# Designing a nanobody against a Neobacillus EF-hand protein

The target is an EF-hand domain-containing protein from Neobacillus, possibly a single domain of it.

Target sequence: MIENNVLGFHKVCVYSLKMKPKEFVFIFAKNEQEANQFYKKTFQQMPMNCHEYYLDFKFTRGDGVISFREMRKEFESFPAIAGYFRR

Starting nanobody, numbered sequentially rather than by an antibody scheme: QVQLQESGGGLVQAGGSLRLSCTASGRTGSIGLSGWFRQAPGKEREFVATVNASGDRTDYADSVKGRFTISRDNAKNTVYLQMNSLKPEDTAVYYCAAFGMFDGGGGGPTAYWGQGTQVTVSS

Backbone model:
């Protein structure tokens, strides 16, 4: 039981899904198909594209630095929306 | 943290109108996208509408296009859903949602949900 949960987390990646020019959502999912399906269920539209993103990409959050790999640990279930981004 | 408070639900006859409001409090500057979702009994929650933080980009489910309008008043931290030409099929609990910028928080969740407000459309 515990080992299955650990193995399940290791298969979850992060995807960047383009909603519109300059607007994106990041989704944690097992693969591109699940990311696209979750996006479609959530927004009832297809994203313009979907790309696997680097889990170890680091960004400022609050007064600290975090990666998507570290952020993933904050979630109890997948797929899930990691966050919205606008350029 | 962001807290969302919905209001404006109620009972209305088919063909009627309602306006839902969703007021955000807390770290509202971290919100990048706001929206409305709904859930009818025995069904999965479904998307209704979204609006971005600046208010200039909106999206709608096909089932509500032309009848519902989402808008926001940033001075009041409030998002509205104007619902016109209501049908019995619009009967559901309506939930306000806000999606934070991926880099905008001090930890914790990136999706926030209100408690829901009931909309009942009678024939």
């Amino acid at each position: 039981m515990i080992e299955n949960n650990v193995l399940g987390f290791h298969k979850v990646c992060v995807y960047s899904l383009k909603m519109k020019p300059k607007e994106f959502v990041f989704i944690f999912a097992k693969n591109e198909q699940e990311a696209n399906q979750f996006y479609k269920k959530t927004f009832q539209q297809m994203p313009m594209n979907c790309h696997e993103y680097y889990l170890d990409f680091k960004f400022t959050r609050g007064d600290g630095v975090i990666s998507f790999r570290e952020m993933r640990k904050e979630f109890e279930s997948f797929p899930a929306i990691a966050g919205y981004f606008r350029r | 943290q962001v807290q969302l408070q919905e209001s404006g639900g109620g009972l209305v006859q088919a063909g009627g109108s309602l306006r839902l409001s969703c007021t955000a409090s807390g770290r509202t500057g971290s919100i990048g996208l706001s929206g409305w979702f709904r859930q009818a009994p025995g069904k999965e929650r479904e998307f209704v509408a979204t609006v971005n933080a600046s208010g200039d980009r909106t999206d709608y489910a096909d089932s509500v296009k032309g009848r519902f309008t989402i808008s926001r008043d940033n001075a009041k931290n409030t998002v509205y859903l104007q619902m016109n030409s209501l049908k019995p099929e619009d009967t559901a609990v309506y939930y306000c949602a806000a999606f934070g910028m991926f880099d905008g928080g001090g930890g914790g969740p990136t999706a926030y949900w209100g408690q829901g407000t009931q909309v009942t459309v009678s024939s």

Every structure here is computed, and every statement about binding rests on a prediction for the interface, with nothing measured.

## 1. T110S

What happens when T110, in the binder's CDR3, becomes serine?

Result: Predicted binding is weaker. T110 hydrogen-bonds to the backbone of target I81 and A82 and packs against A82. With serine, the nanobody can no longer be placed with confidence. Serine keeps the hydroxyl but lacks the methyl group, which may supply packing and hold that hydroxyl in position.

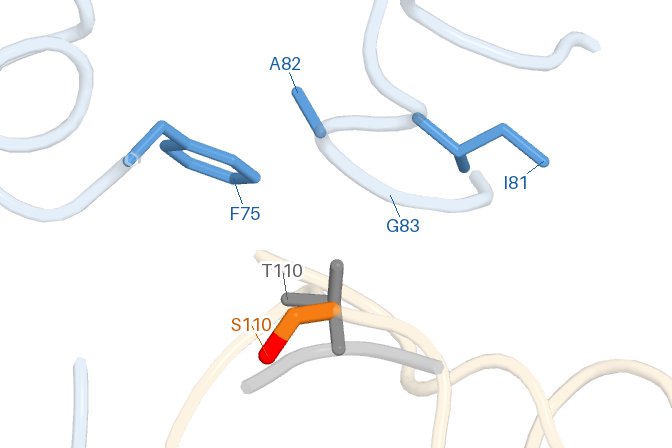
T110S near target F75, I81, A82 and G83, with the old side chain in gray, the new one in orange and target residues in blue. Only one of the repeated predictions is pictured each time, with dashes for its possible hydrogen bonds; the text goes by what most predictions agree on, which may be fewer bonds.

## 2. D103G

Does it matter if CDR3 residue D103 loses its side chain?

Result: The substitution is expected to hurt. D103 only grazes the target from F59 to G62, yet the glycine design has no reliable docking arrangement. Four glycines already follow this position, so another may leave the loop too flexible.

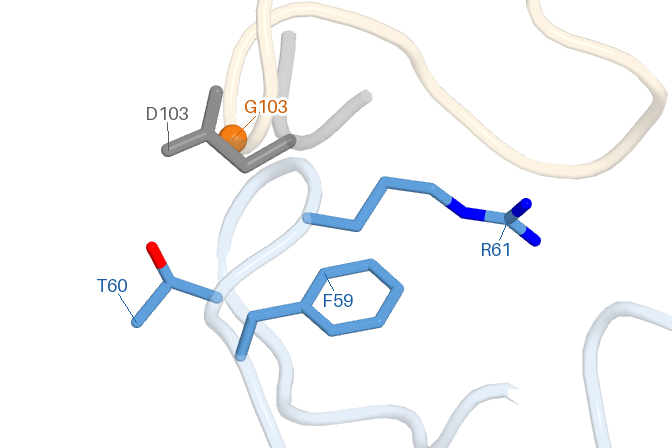
D103G beside target F59, T60 and R61.

## 3. G107R

How does an arginine fare in place of G107, within that glycine stretch?

Result: Predicted affinity is higher, and this design becomes the running best. G107 hardly reaches target R61 and E74. The arginine packs on the helical residue E74, although it also comes near the like charge of R61.

Elsewhere, binder F99 now packs on target T42, the backbone of binder G106 hydrogen-bonds to R61, and binder P109 packs on target F75. The gain may therefore come partly from a better-seated CDR3.

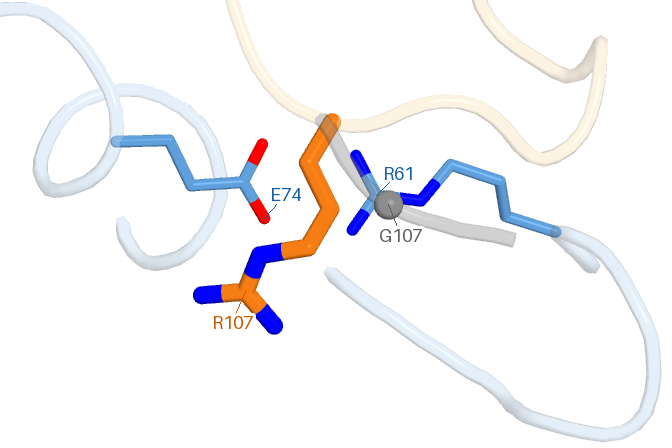
G107R with target R61 and E74.

## 4. R107Q

What if the new arginine is exchanged for neutral glutamine?

Result: Predicted binding weakens, so R107 stays. Glutamine still packs on target E74 and avoids the like charge at R61, but binder P109 loses its contact with target F75. Arginine's length, or its positive charge near the acidic E74, seems to be worth more than any repulsion it brings.

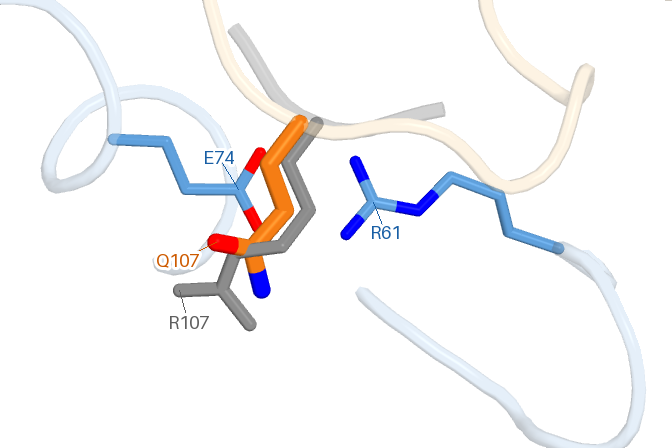
R107Q with target R61 and E74.

## 5. G32P

What does proline do at G32, in the binder's CDR1?

Result: Predicted affinity is much lower. G32 only brushes target Y84, and with proline the model finds no convincing complex. Glycine can adopt backbone angles and fit spaces that proline cannot, and either property could matter here.

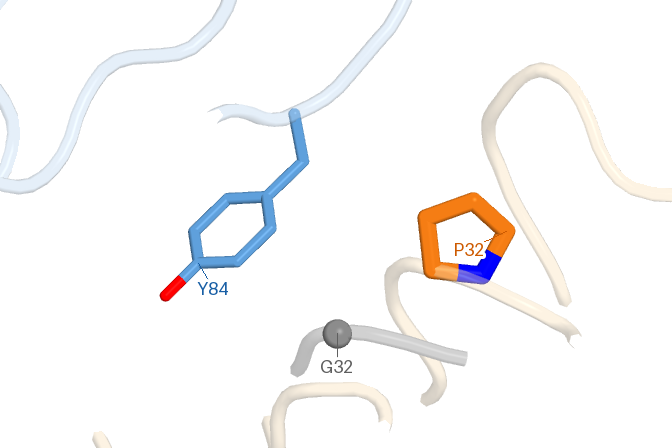
G32P next to target Y84.

## 6. R57S

In CDR2, how does a short serine compare with R57?

Result: Predicted binding is stronger, and R57S joins the running best. R57 forms a salt bridge with target E23 and a hydrogen bond to the backbone of P21, but lies close to the positive target residue R86. Serine hydrogen-bonds to target K20 and E23.

A small neutral hydroxyl plausibly suits this patch of mixed charges, keeping polar contacts without the repulsion. A salt bridge has to be judged together with its neighbors.

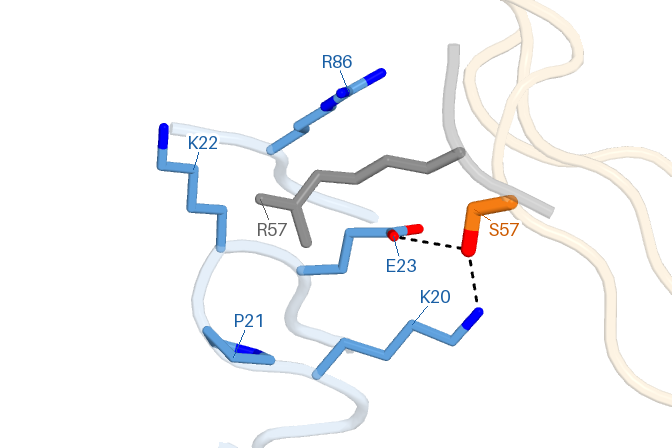
R57S among target K20, P21, K22, E23 and R86.

## 7. G32W

Back in CDR1, what is the effect of tryptophan at position 32?

Result: This is expected to hurt badly. Glycine's faint contact with target Y84 gives way to a complex that cannot be modelled with confidence. A large ring might in principle stack on a tyrosine, but proline and tryptophan both faring poorly suggests a need for glycine itself.

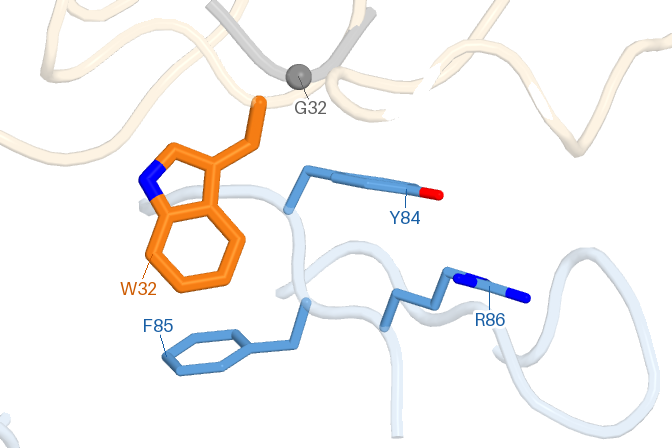
G32W near target Y84, F85 and R86.

## 8. F102L

What follows from replacing the aromatic F102 of CDR3 with leucine?

Result: Predicted affinity is much higher, making this the running best. F102 packs on target F26, F59, F68, G83 and F85. Leucine gives up F85, keeps the others and adds M71 and A82. Both residues make a backbone-to-backbone hydrogen bond with target Y84.

Binder T110 also gains a hydrogen bond to the backbone of target I81, while binder D103 stops packing on F59. A smaller, branched side chain probably settles into this hydrophobic pocket more easily than a rigid ring, even though the pocket is rich in aromatics.

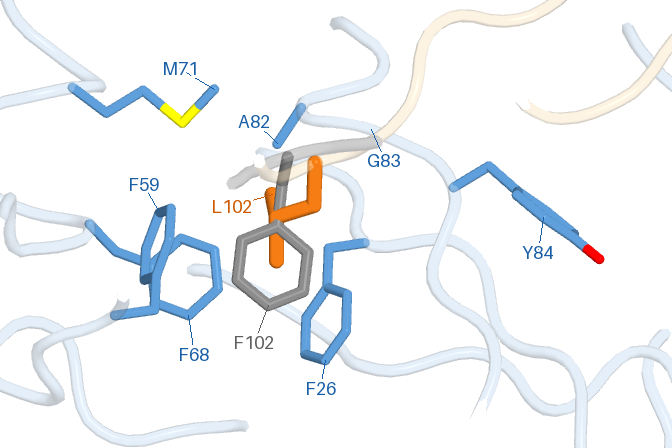
F102L amid target F26, F59, F68, M71, A82, G83 and Y84.

## 9. G105W

What does a tryptophan do at G105 of CDR3?

Result: Predicted binding is about the same, and the running best keeps glycine. Despite its bulk, tryptophan only skims target R61 and G62, just as glycine does. Binder F99 loses its packing on target T42, with no evident cost. The ring apparently finds no surface to cover.

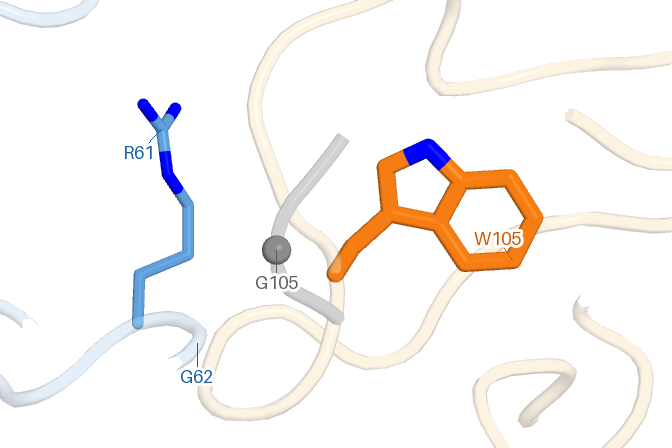
G105W near target R61 and G62.

## 10. S57P

How does the design respond when S57 in CDR2 becomes proline?

Result: The substitution is expected to hurt, and serine is retained. Its hydrogen bonds to target K20 and E23 disappear, and proline makes no lasting contact. Binder D56 also loses its salt bridge with target R86, although binder D59 gains a hydrogen bond to target Q45. Removing arginine's charge is apparently not enough: the position also seems to need a polar group or a less constrained backbone.

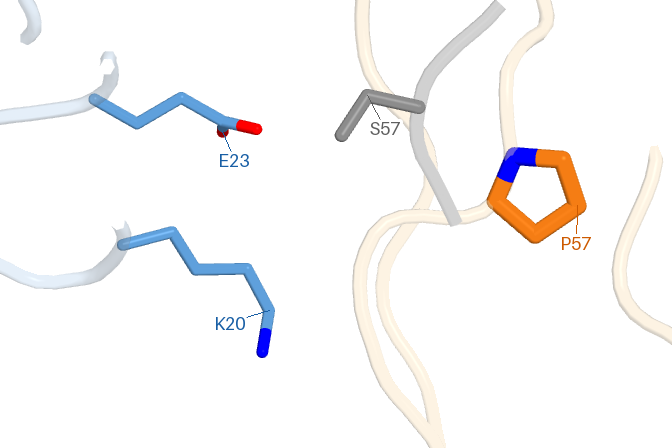
S57P with target K20 and E23.

## 11. D103S

What about serine at CDR3 position 103?

Result: Predicted affinity is essentially unchanged, so D103 stays. In the running best, D103 makes a backbone-to-backbone hydrogen bond with target G62, and serine makes the same bond. The negative charge thus looks dispensable. This fits the idea that glycine's flexibility was the trouble, although glycine was tried in the starting design.

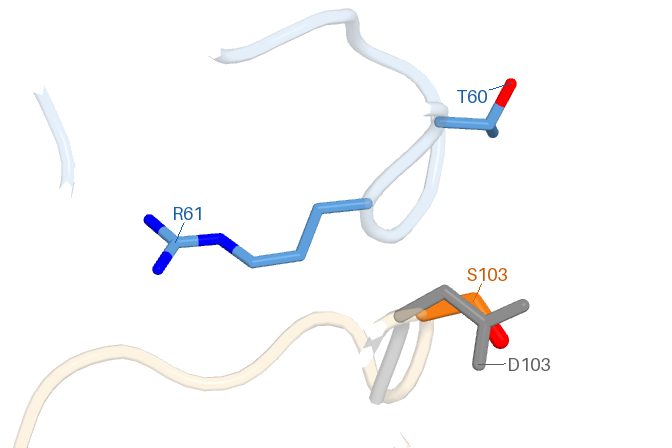
D103S beside target T60 and R61.

## 12. S54E

Does a negative charge at S54, in CDR2, make a difference?

Result: Predicted binding holds level, and the substitution is not kept. Serine hydrogen-bonds to target R86, whereas glutamate packs against it and forms a salt bridge. Binder D59 also gains packing on target K20. Trading one polar contact for another may yield little, since charged groups give up favorable contact with water in order to pair.

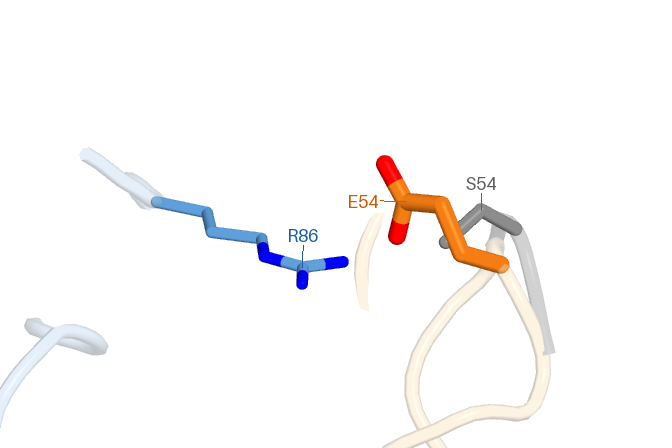
S54E with target R86.

## 13. G108K

What happens with lysine at G108, next to R107 in CDR3?

Result: Predicted affinity is lower, and glycine remains. G108 has only glancing contact with target F75. Lysine packs on target M71 and F75 but brings its charge close to R61. R107 came near that same residue and still helped, so repulsion may be only part of the story. Putting a charge against hydrophobic residues, or losing glycine's backbone freedom, could also be costly.

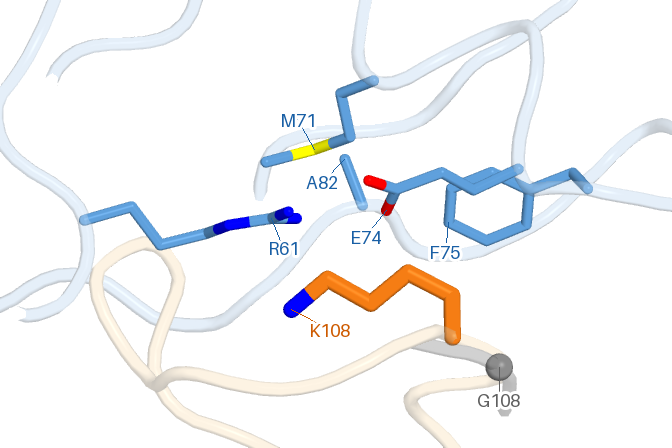
G108K among target R61, M71, E74, F75 and A82.

## 14. G106K

And lysine on the other side of R107, at G106?

Result: The substitution is expected neither to help nor to hurt, and it is left out. Glycine and lysine both make only marginal contact with target R61. The added side chain probably points toward solvent, which would explain why the same substitution behaves so differently two positions apart.

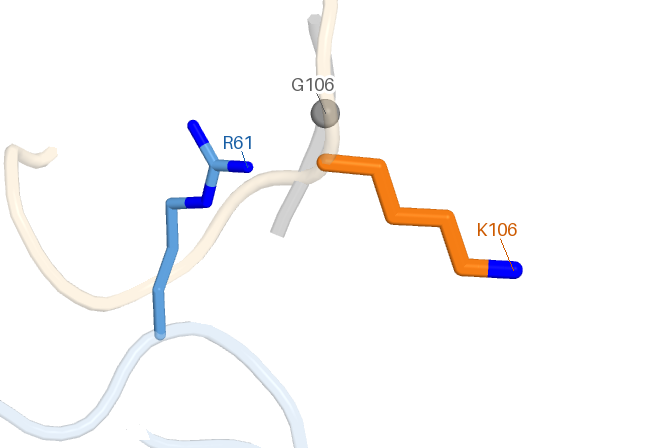
G106K near target R61.

## 15. G32F

How does phenylalanine fare at CDR1 position 32?

Result: Predicted binding is far weaker. Once again the light touch of G32 on target Y84 is replaced by an uncertain placement of the nanobody. Proline, tryptophan and phenylalanine all carry a large penalty, pointing to tight space or a backbone shape that needs glycine. Without a trustworthy structure, the two explanations cannot be separated.

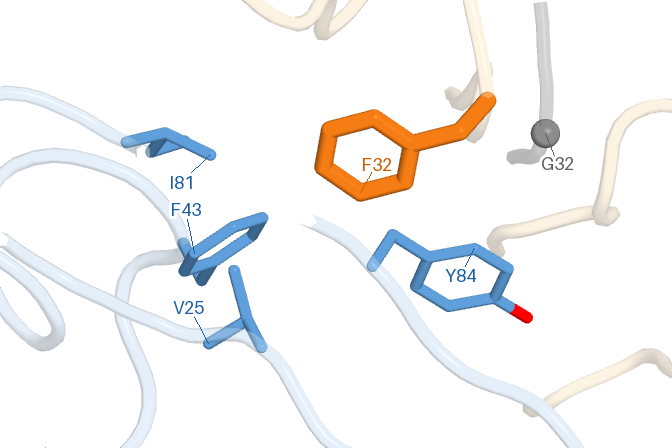
G32F with target V25, F43, I81 and Y84.

## 16. L102V

What if the CDR3 pocket residue shrinks again, from leucine to valine?

Result: Predicted affinity stays about where it is, and L102 is retained. Valine keeps the packing on target F26, F59, F68, M71 and G83, along with the backbone hydrogen bond to Y84. It gives up A82 and adds packing on Y84 and F85. Both branched residues reach M71, which phenylalanine does not, supporting the inference that the pocket prefers a compact aliphatic group.

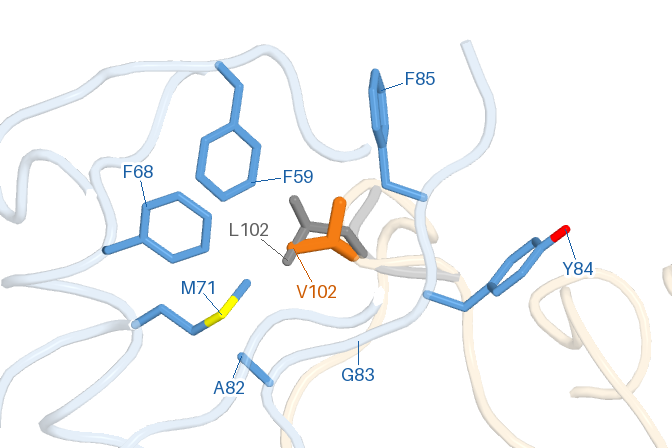
L102V amid target F59, F68, M71, A82, G83, Y84 and F85.

## 17. M101D

What does an acidic aspartate do in place of the hydrophobic M101 of CDR3?

Result: There is no real change in predicted binding, so methionine stays. M101 packs on target Y84 and F85 in the starting design, but in the running best it merely brushes G83 and Y84, as does aspartate. Tolerance of such a different side chain suggests that it now contributes little.

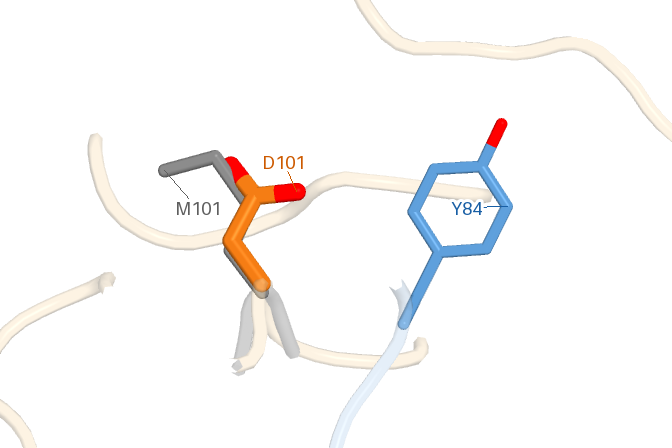
M101D next to target Y84.

## 18. G100H

How does histidine compare with G100 in CDR3?

Result: The substitution is expected to help, and it enters the running best. Glycine and histidine make the same backbone-to-backbone hydrogen bond with target Y84, and the only new contact is elsewhere, between binder T110 and target F75. Histidine's own contacts do not explain the gain. It may steady the backbone that pairs with the target strand.

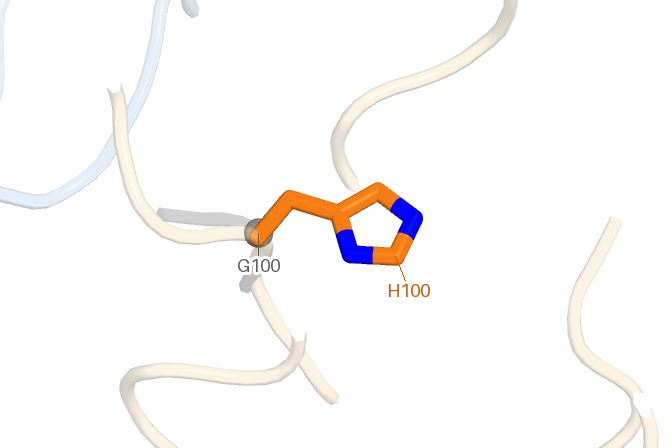
G100H, with no target residue close enough to be drawn.

## 19. G104R

What comes of an arginine at G104 in CDR3?

Result: Predicted affinity is much the same, and the substitution is not carried forward. Glycine grazes target R61 and G62, and arginine grazes only R61. Like positions 105 and 106, this one seems to hold its side chain clear of the interface.

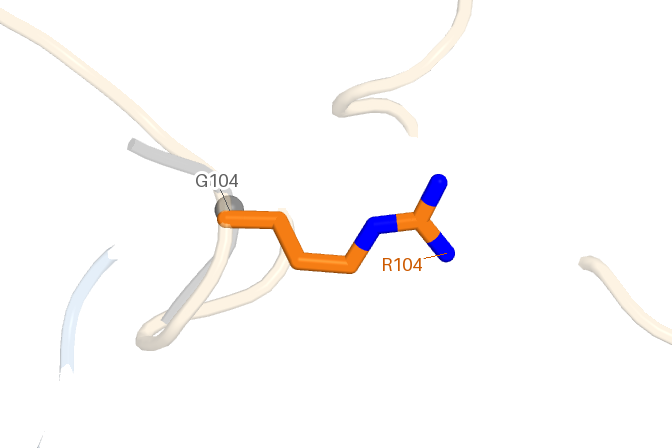
G104R, with no target residue near enough to appear.

## The best design overall

The best design carries R57S, G100H, F102L and G107R. Its predicted binding is far stronger than that of the starting nanobody, and its interface is modelled with confidence.

Final sequence: QVQLQESGGGLVQAGGSLRLSCTASGRTGSIGLSGWFRQAPGKEREFVATVNASGDSTDYADSVKGRFTISRDNAKNTVYLQMNSLKPEDTAVYYCAAFHMLDGGGRGPTAYWGQGTQVTVSS

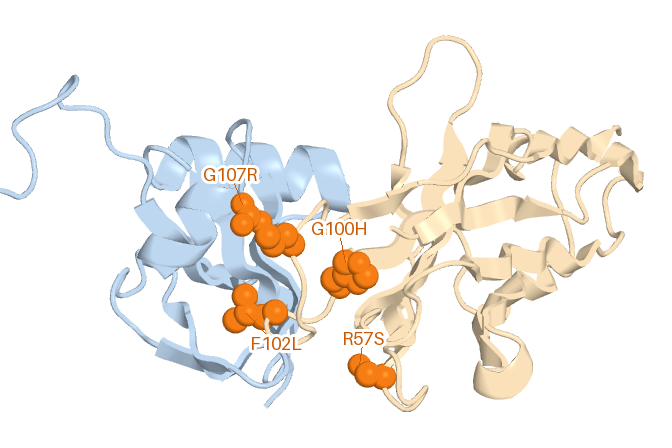
The whole final complex, with the target in pale blue, the binder in pale orange and the side chains that differ from the start as orange spheres.

## What does this target want from a binder?

The predictions favor a CDR3 that pairs with the target backbone at Y84, through binder positions 100 and 102, and fills the pocket lined by target F26, F59, F68 and M71. Leucine or valine suits position 102 better than phenylalanine, and histidine is preferred to glycine at 100. Threonine is favored over serine at 110, where it packs on target F75, I81 and A82 and hydrogen-bonds to the I81 backbone. Arginine is favored at 107, against target E74, and either aspartate or serine serves at 103, whose backbone meets target G62.

In CDR2, the predictions favor a small polar serine at 57, bonding to target K20 and E23, while binder D56 pairs with target R86. Hydrophobic binder residues complete the modelled interface, though none was varied: L33 on target M19 and Y84, F37 on F43 and Q44, F47 on Q45, and F99 on T42, F43 and I81.

Binder positions 54, 101 and 104 to 106 accept the substitutions tried, with no predicted benefit. The predictions argue against proline or arginine at 57, glycine at 103, lysine at 108 and, most strongly, proline or an aromatic ring in place of G32.